The starting design, a 93-residue minibinder, sat against bacterial peptide deformylase mainly through its first two helices.

Target sequence: MAILPIYTYGAEVLKKTAKPVKAVSDELRELIDDMFETMYQANGIGLAAPQVGVSLRLLVADISMIEEYAETAPMVIINPQILSTRGEATMEEGCLSIPGVRETVTRPKLITLKYRDENFEEHIEEIDGLMSRVIQHELDHLNGELFVEKLDSKTRRDLKEELEAIKRGDVEAEYELAEK

Starting binder sequence: MKEKGYAQLKLWLVNVYSKSSEEEAKRRFRKFLDNHPFVKKFLKKVFGLDPDNPEDFEKIFEIFAKLRELVEKGMTKEELSEFLDEIVEEALR

A model of the two together, with the target as the first chain:
């Protein structure tokens, strides 16, 4: 079990479209475990494989540390596909790959998600609430997209210097960051 | 402190367990443990207690019972986190 360094804004792996997972090997199971532990150590609720330097369509999420969702189970989501969406919600988002930046983002409220679990079994589920938001955020990473790209031009302009500092490696976090 | 399962347990204890009533905390803790097998393994390894054994579960619950008192006294999440680290370090000694 290892704590993996987190790749930050500007890293090439975060700009790629991640590749599909073809099977769940022992190596993938180890990555899943490492991703959960990395996420927990960073005080996160979601993590995508590109954020730990692996360009695979894999993400993990666990919102059980939030009182409203205390009884939820963690999710392993492989090869996700949003089949449909409904409604809108505006929520504040942050990203472990963009330390210190939090902004509100409007996204669909409810998603119908097709995915494979840690046993590579297929599911089609309607997901709403905070888990829907987390999954949509992490899925963006699998497509090489970051939440700051959804912000209006004024807000992006206001963040420009902070984002460029992160890109240069002029950033600190309470968790391990990958070297540039 | 980097034992597998501890980071998740700590996050849950600080944010959920400390805020719950005693009855609700016990019920939620059972559910949380059922959803997080590595937390159960951590508790076995560090404290020698099996969460699936009812007597051991009660002992585990008692180990962390102080958190609720500390919240009532106004401790911050950071202070609670430090308290938990001390408990675990002592158990690992």
């Amino acid at each position: 079990m290892a704590i993996l360094p987190i790749y930050t804004y500007g890293a090439e792996v975060l700009k790629k479209t991640a590749k599909p997972v073809k099977a769940v090997s022992d190596e993938l199971r180890e990555l899943i475990d490492d991703m959960f532990e990395t996420m927990y150590q960073a005080n996160g609720i979601g993590l995508a494989a590109p954020q730990v330097g692996v360009s695979l369509r894999l993400l993990v999420a666990d919102i059980s540390m939030i009182e409203e969702y205390a009884e939820t189970a963690p999710m392993v989501i492989i090869n996700p596909q949003i089949l449909s969406t409904r409604g809108e919600a505006t929520m504040e988002e942050g990203c472990l790959s963009i330390p210190g930046v939090r902004e509100t983002v409007t996204r669909p409220k409810l998603i119908t998600l097709k995915y494979r679990d840690e046993n590579f079994e297929e599911h089609i589920e309607e997901i709403d609430g905070l888990m829907s938001r987390v999954i949509q955020h992490e899925l963006d990473h699998l497509n090489g997209e970051l939440f700051v790209e959804k912000l209006d031009s004024k807000t992006r302009r206001d963040l420009k210097e902070e984002l460029e500092a992160i890109k240069r490696g002029d950033v600190e976090a309470e968790y391990e960051l990958a070297e540039k | 402190m980097k034992e597998k399962g501890y980071a998740q347990l700590k996050l849950w204890l600080v944010n959920v367990y400390s805020k719950s009533s005693e009855e609700e905390a016990k019920r939620r803790f059972r559910k949380f443990l059922d959803n997080h097998p590595f937390v159960k393994k951590f508790l076995k390894k560090v404290f020698g207690l099996d969460p699936d054994n009812p007597e051991d579960f009660e002992k585990i619950f008692e180990i962390f019972a102080k958190l609720r008192e500390l919240v009532e006294k106004g401790m911050t999440k950071e202070e609670l986190s430090e308290f938990l680290d001390e408990i675990v370090e002592e158990a690992l000694r």

The binder's first helix lay across the target's Tyr40 and the loop carrying Ser64 and Met65. Its second helix faced the target's stretch from Glu67 to Pro74, and binder Lys4 paired with target Asp33. All structures and binding effects described here were a model's predictions, presumably sensible estimates but not measurements. Each step made swaps in the binder and was compared with the baseline, the best design up to that point.

Step 1 put methionine in place of Gln8, valine in place of Leu11 and methionine in place of Val16. On the target, Gln8 had rested on Tyr40 and hydrogen-bonded to Asp62 and Ser64, Leu11 had nestled among Tyr40, Asn43 and Met65, and Val16 had touched Met65 and Ala70. The variant was inferior by the score. Met8 lay against target Tyr40 and Met65 without the hydrogen bonds, Val11 reached only Met65, and Met16 found no lasting partner. Any of these losses could have contributed.

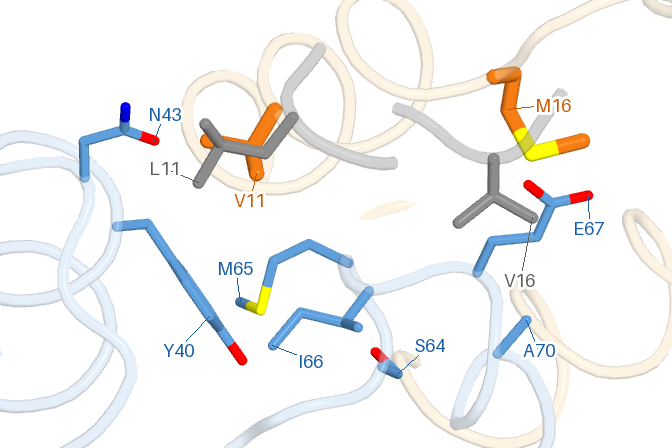
Methionine in place of Val16 and valine in place of Leu11 near target Tyr40, Met65 and Ala70, with old side chains gray, new ones orange and target residues blue. Here and below, any dashes link polar atoms that lie close in one sampled model; some don't hold up in repeat predictions, and the text doesn't count them.

Step 2 introduced phenylalanine in place of Leu11, glutamine in place of Arg27, tyrosine in place of Arg28 and arginine in place of Lys31. Besides Leu11's packing, this involved salt bridges from both arginines to target Glu71 and from Arg28 to Glu67, and Lys31's contact with Glu71. The calculation strongly disfavored the variant and could not place it reliably. Removing positive charge opposite the glutamates was one plausible cause.

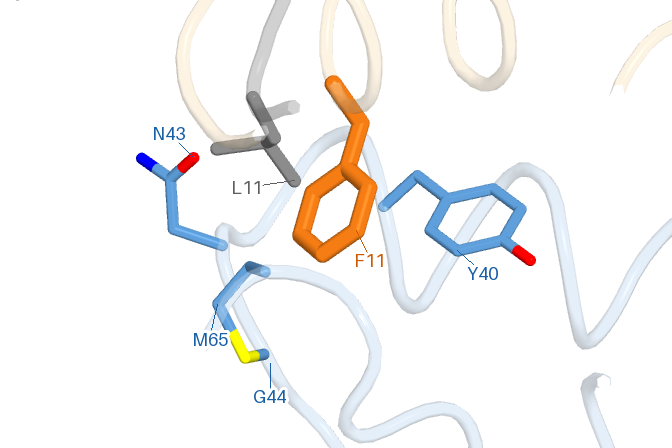
Phenylalanine in place of Leu11, beside target Tyr40, Asn43 and Met65.

Step 3 combined glutamine in place of Lys2, phenylalanine in place of Leu11, alanine in place of Val16 and lysine in place of Arg28. Lys2 had only grazed target Met1 and Gln41, while the others held the contacts described above. Binding was predicted to be weaker. Phe11 kept leucine's partners and added target Gly44, but Ala16 hardly reached Met65, and Lys28 bridged to Glu67 without Glu71. Binder Trp12 also shifted its packing from target Ser64 to Met65, so the larger ring may have displaced its neighbors.

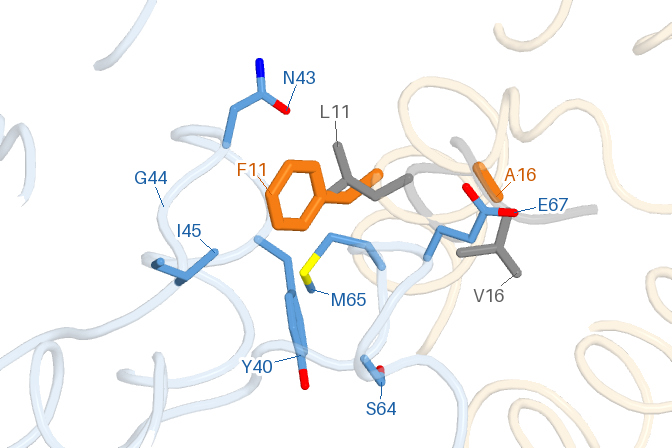
Phenylalanine in place of Leu11 and alanine in place of Val16, near target Tyr40, Gly44 and Met65.

Step 4 placed serine in place of Met1, tyrosine in place of Gln8, threonine in place of Trp12 and valine in place of Asn15. Binder Met1 and Asn15 had been marginal contacts, whereas Gln8 had bonded to target Asp62 and Ser64, and Trp12 had leaned on Ser64 and hydrogen-bonded to its backbone. The modelled interface deteriorated sharply, leaving no dependable pose. Disturbing both partners of target Ser64 may have been responsible.

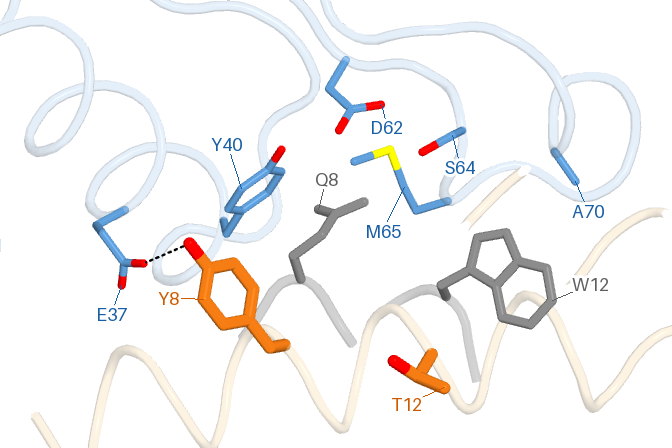
Tyrosine in place of Gln8 and threonine in place of Trp12, near target Tyr40, Asp62 and Ser64.

Step 5 was a single swap, leucine in place of the binder's Met1, which had brushed target Gln41. The score was essentially unchanged, and the baseline stayed. Leucine made the same faint contact, as might be expected at a peripheral chain end.

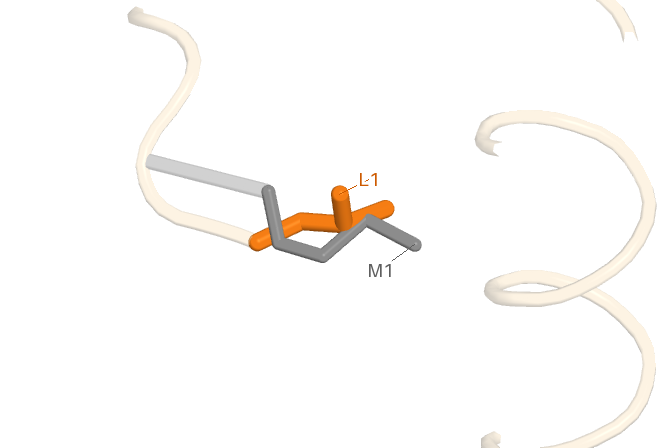
Leucine in place of binder Met1, with no target residue near enough to be drawn.

Step 6 used phenylalanine in place of Trp12, glutamine in place of Asn35 and phenylalanine in place of Leu80. Trp12 had bonded to the target backbone at Ser64, and Asn35 to the backbone at Glu71 and Thr72, while Leu80 had no regular partner. This variant was far inferior by the score, and its position was uncertain. Phenylalanine lacks tryptophan's ring NH, and glutamine reaches farther than asparagine, so backbone hydrogen bonds may have failed at either site.

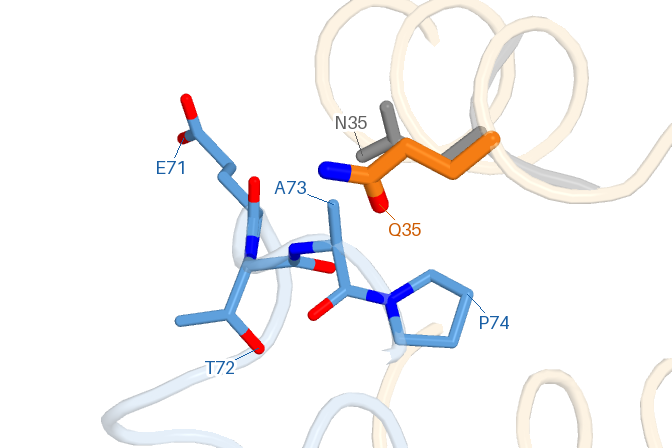
Glutamine in place of Asn35, overlaid on the baseline pose beside target Glu71, Thr72 and Ala73.

Step 7 put phenylalanine in place of Lys4, asparagine in place of Arg27 and tyrosine in place of His36. On the target, Lys4 had paired with Asp33, Arg27 had paired with Glu71, and His36 had hydrogen-bonded to Asp62 while resting on Pro74. Predicted binding was much weaker, with no trustworthy arrangement of the chains. The swaps probably left this acidic surface short of suitable partners.

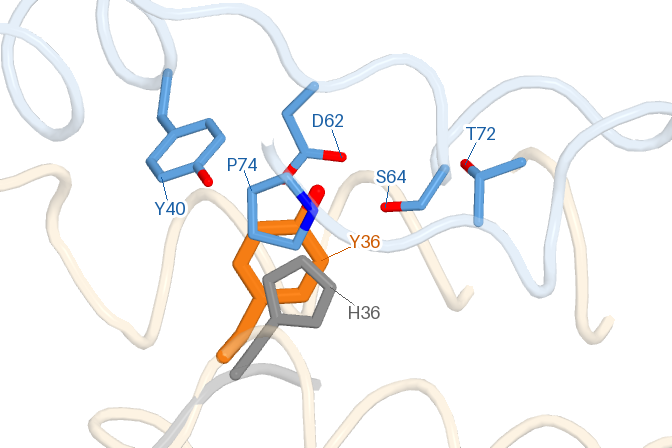
Tyrosine in place of His36, overlaid on the baseline pose near target Asp62, Ser64 and Pro74.

Step 8 introduced lysine in place of Phe38, which had lain against target Asp33 from the third helix. The calculation favored the swap, and it entered the baseline. Lys38 formed a salt bridge with Asp33, and binder Gln8 moved a hydrogen bond from target Ser64 to Tyr40. A polar side chain probably suited the neighboring carboxylate better than a hydrophobic ring had.

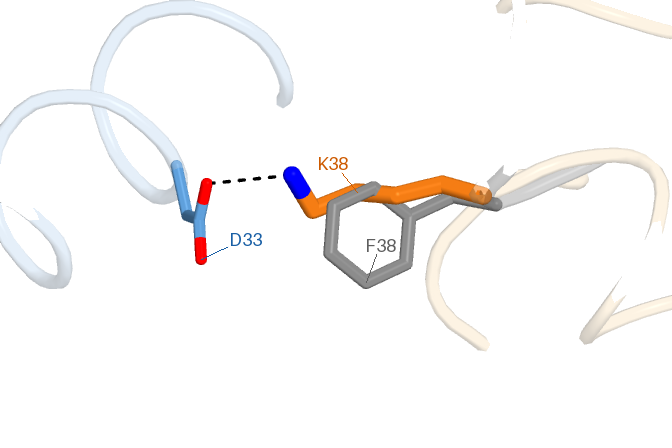
Lysine in place of Phe38, beside target Asp33.

Step 9 combined arginine in place of Lys19, methionine in place of Arg28 and aspartate in place of Lys38. On the target, Lys19 had skimmed Glu67, Arg28 had bridged to Glu67 and touched Ala70, and Lys38 had paired with Asp33. The variant was heavily disfavored and could not be positioned with confidence. Methionine cannot form a salt bridge, and Asp38 would be expected to repel target Asp33.

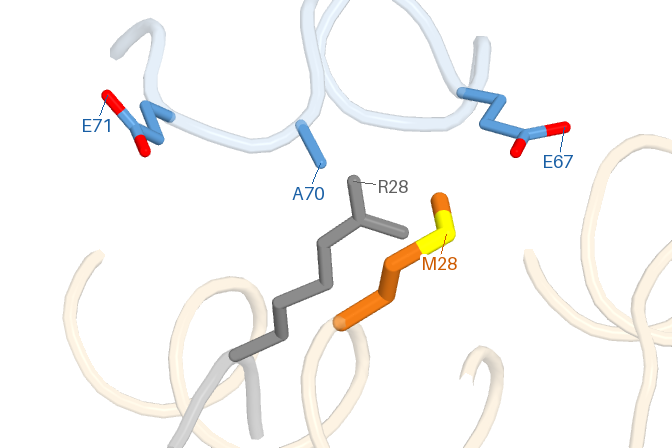
Methionine in place of Arg28, near target Glu67, Ala70 and Glu71.

Step 10 brought glutamine in place of Lys38, serine in place of Val39, serine in place of Ala65 and tyrosine in place of Phe83. Only Lys38, paired with target Asp33, had held a persistent contact. The variant was predicted to bind more tightly, and all four swaps were carried forward. None of the new residues touched the target consistently. Elsewhere, binder Arg28 regained a salt bridge to target Glu71, and Gln8 lost its hydrogen bond to target Tyr40. The contacts did not clearly explain the gain, though the salt bridge from position 38 appeared dispensable.

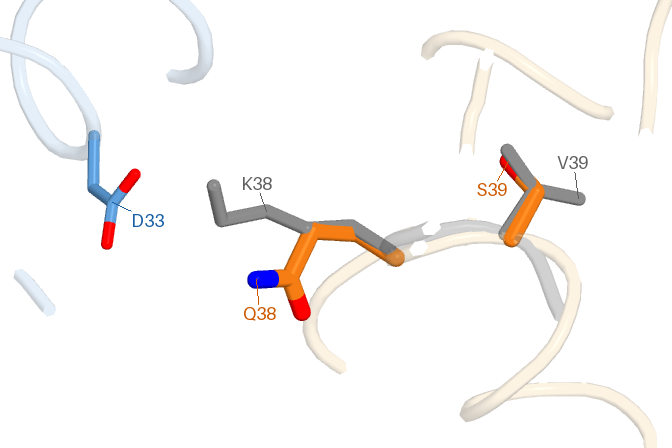
Glutamine in place of Lys38 and serine in place of Val39, with target Asp33.

Step 11 tested tyrosine in place of Leu11, which had sat among target Tyr40, Asn43 and Met65. The modelled interface deteriorated greatly. Tyr11 kept Asn43 and Met65 but lost Tyr40, and binder Arg28 lost its bridge to target Glu71. Since this was the only swap, the site appeared to fit a compact, branched side chain much better than a large, rigid ring.

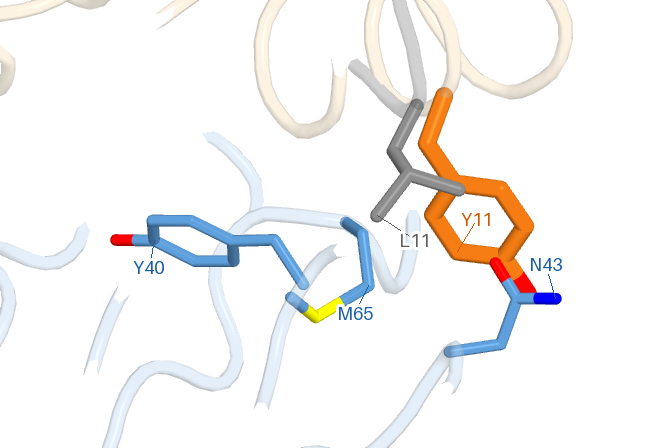
Tyrosine in place of Leu11, with target Tyr40, Asn43 and Met65.

Step 12 tested lysine in place of Arg27, which had formed a salt bridge with target Glu71. Predicted binding was about the same, and arginine was retained. Lys27 had no lasting contact, suggesting that this bridge mattered little, at least while the positive charge remained.

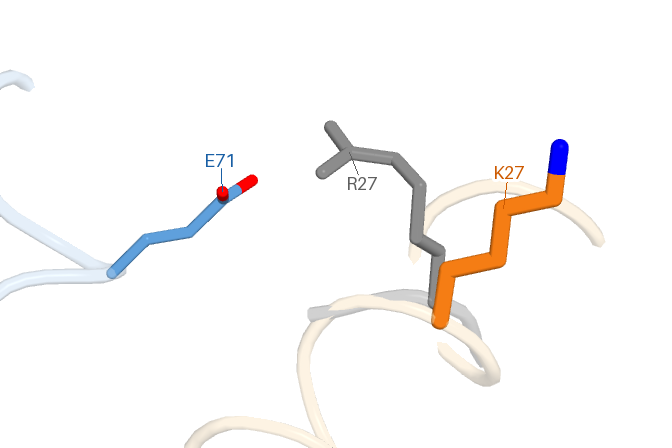
Lysine in place of Arg27, near target Glu71.

Step 13 put isoleucine in place of Ala7, leucine in place of Arg28, aspartate in place of Asn35 and methionine in place of Leu84. On the target, Ala7 had touched Tyr40, Arg28 had contacted Ala70 and bridged to Glu71, and Asn35 had bonded to the backbone of Glu71 and Thr72. Leu84 had no steady partner. By the score, the variant was markedly inferior. Ile7 added contact with target Gln41, but Leu28 merely lay against Ala70 and Glu71, and Asp35 kept only a contact with Ala73. The lost salt bridge and hydrogen bonds probably outweighed the added packing, since a charged aspartate cannot donate hydrogen bonds as asparagine does.

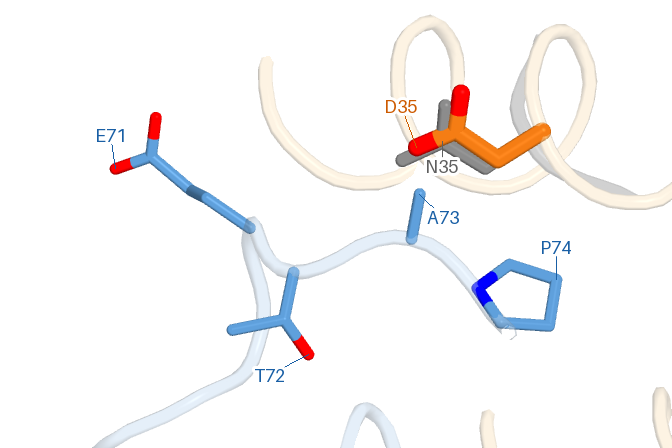
Aspartate in place of Asn35, beside target Glu71, Thr72 and Ala73.

Step 14 introduced asparagine in place of Lys2, methionine in place of Tyr17 and lysine in place of Arg28. Lys2 had grazed target Met1, Tyr17 had no regular partner, and Arg28 had engaged target Ala70 and Glu71. The modelled interface improved, and all three swaps joined the baseline. Lys28 bridged to target Glu67 while lying against Glu71, and binder Val16 gained contact with Glu67. Asn2 remained marginal and Met17 made no steady contact. A closer fit around target Glu67 may have helped, but Lys28 had also appeared in the disfavored step 3 and could not be credited alone.

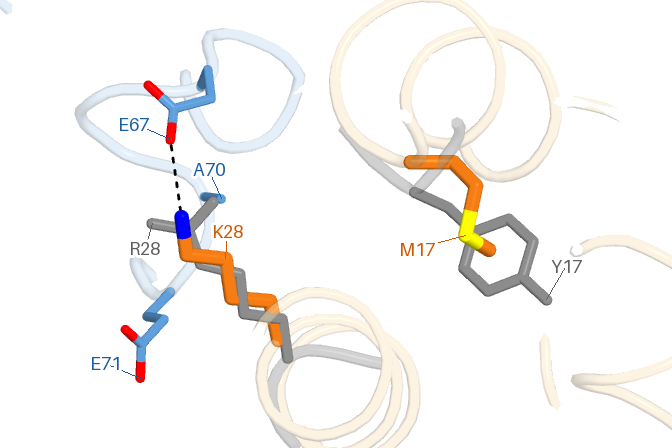
Lysine in place of Arg28 and methionine in place of Tyr17, with target Glu67, Ala70 and Glu71.

Step 15 used tyrosine in place of Trp12, valine in place of Lys28 and arginine in place of Phe42. Trp12 had held target Ser64, Lys28 had engaged Glu67 and Glu71, and Phe42 had no consistent contact. The variant was predicted to bind far more weakly and had no reliable pose. Valine lacks lysine's charge and reach, and tyrosine may not have reproduced tryptophan's hydrogen bond.

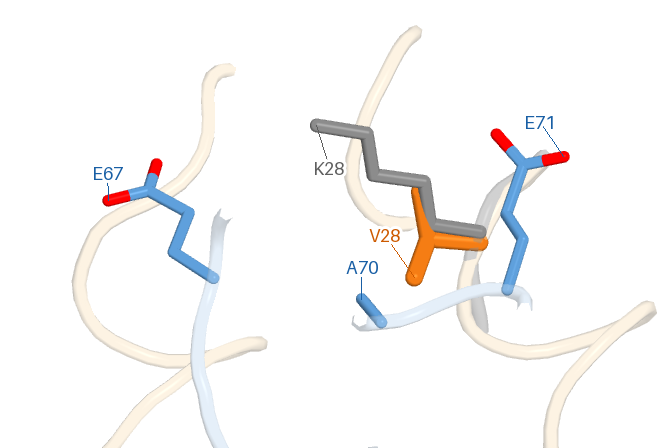
Valine in place of Lys28, near target Glu67, Ala70 and Glu71.

Step 16 combined isoleucine in place of Gly5, tyrosine in place of Leu11, leucine in place of Lys28 and tyrosine in place of Phe32. Gly5 and Phe32 had lightly touched target Glu37 and Ser64, respectively, while Leu11 and Lys28 held their baseline contacts. The calculation strongly disfavored this set and left its placement unresolved. Tyr11 had been costly alone and could have sufficed here.

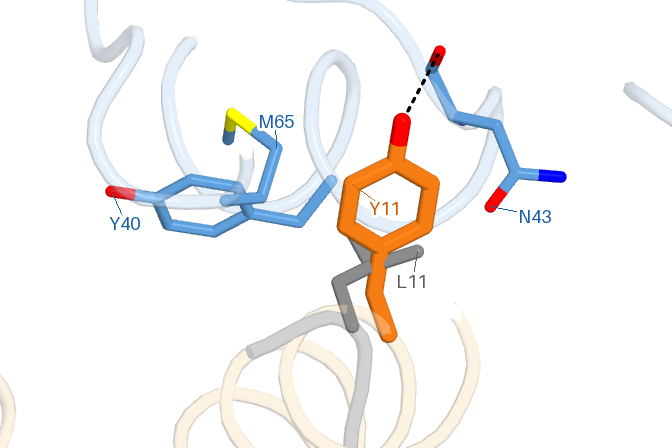
Tyrosine in place of Leu11, shown with target Tyr40, Asn43 and Met65.

Step 17 put serine in place of each of Asn2, Leu11 and Arg27, and leucine in place of Phe32. Asn2 and Phe32 had been marginal, Leu11 had filled the site by target Tyr40, and Arg27 had paired with target Glu71. The modelled interface deteriorated severely. Ser11 scarcely reached target Asn43 and Met65, and Ser27 only grazed Glu71. A new hydrogen bond from binder Gly5's backbone to target Glu37 did not compensate. Serine was probably too small and polar for position 11, although the lost charge at 27 may also have counted.

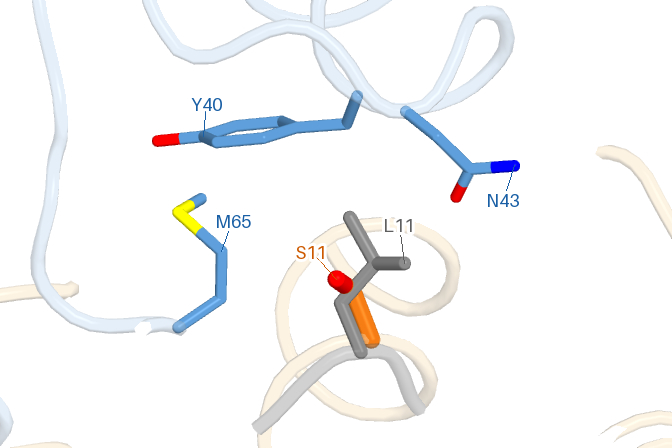
Serine in place of Leu11, with target Tyr40, Asn43 and Met65.

Step 18 introduced leucine in place of Met1, tyrosine in place of Trp12, leucine in place of Asn15 and glutamine in place of Arg27. Binder Met1 and Asn15 had made faint contacts, Trp12 had bonded to target Ser64, and Arg27 had bridged to target Glu71. The variant was far inferior by the score and lacked a credible pose. Leu1 had been neutral alone, so the other swaps were likelier causes, including the loss of Trp12.

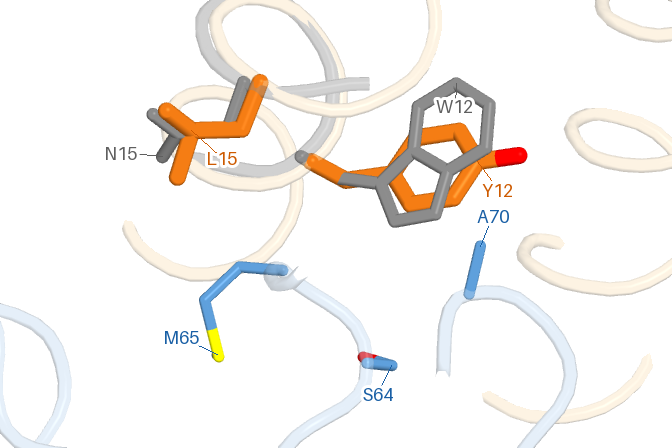
Leucine in place of Asn15 and tyrosine in place of Trp12, overlaid on the baseline pose near target Ser64, Met65 and Ala70.

The best design was the baseline set in step 14, which differed from the start by carrying Asn2, Met17, Lys28, Gln38, Ser39, Ser65 and Tyr83. It was far superior to the start by the score, and its interface was predicted with confidence.

Final binder sequence: MNEKGYAQLKLWLVNVMSKSSEEEAKRKFRKFLDNHPQSKKFLKKVFGLDPDNPEDFEKIFEIFSKLRELVEKGMTKEELSEYLDEIVEEALR

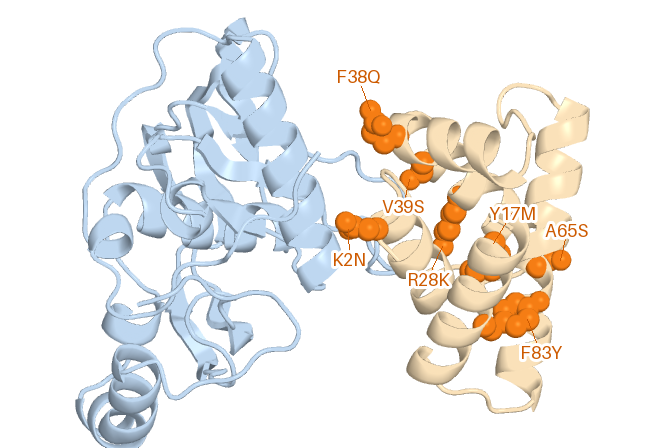
The whole final complex, with the target pale blue, the binder pale orange and side chains differing from the start as orange spheres.

Overall, the predictions favored a binder with close nonpolar packing at target Tyr40 and Met65, supplied by Ala7, Leu11 and Val16. Leucine suited position 11, where smaller and aromatic replacements appeared only in disfavored variants. The favored designs also kept Trp12 and Asn35 hydrogen-bonded to the target backbone, Gln8 against target Tyr40, and His36 bonded to target Asp62. These were only ever swapped alongside other residues, so their individual importance remained an inference.

The target's acidic residues were best met by positive charge, with Lys4 at Asp33 and with Lys19, Arg27, Lys28 and Lys31 around Glu67 and Glu71. Position 38 did well with lysine or glutamine. The predictions argued most directly against tyrosine at 11 and phenylalanine at 38 and, from combined swaps, against losing Trp12, removing the charge at 27 or 28, or placing aspartate at 35 or 38.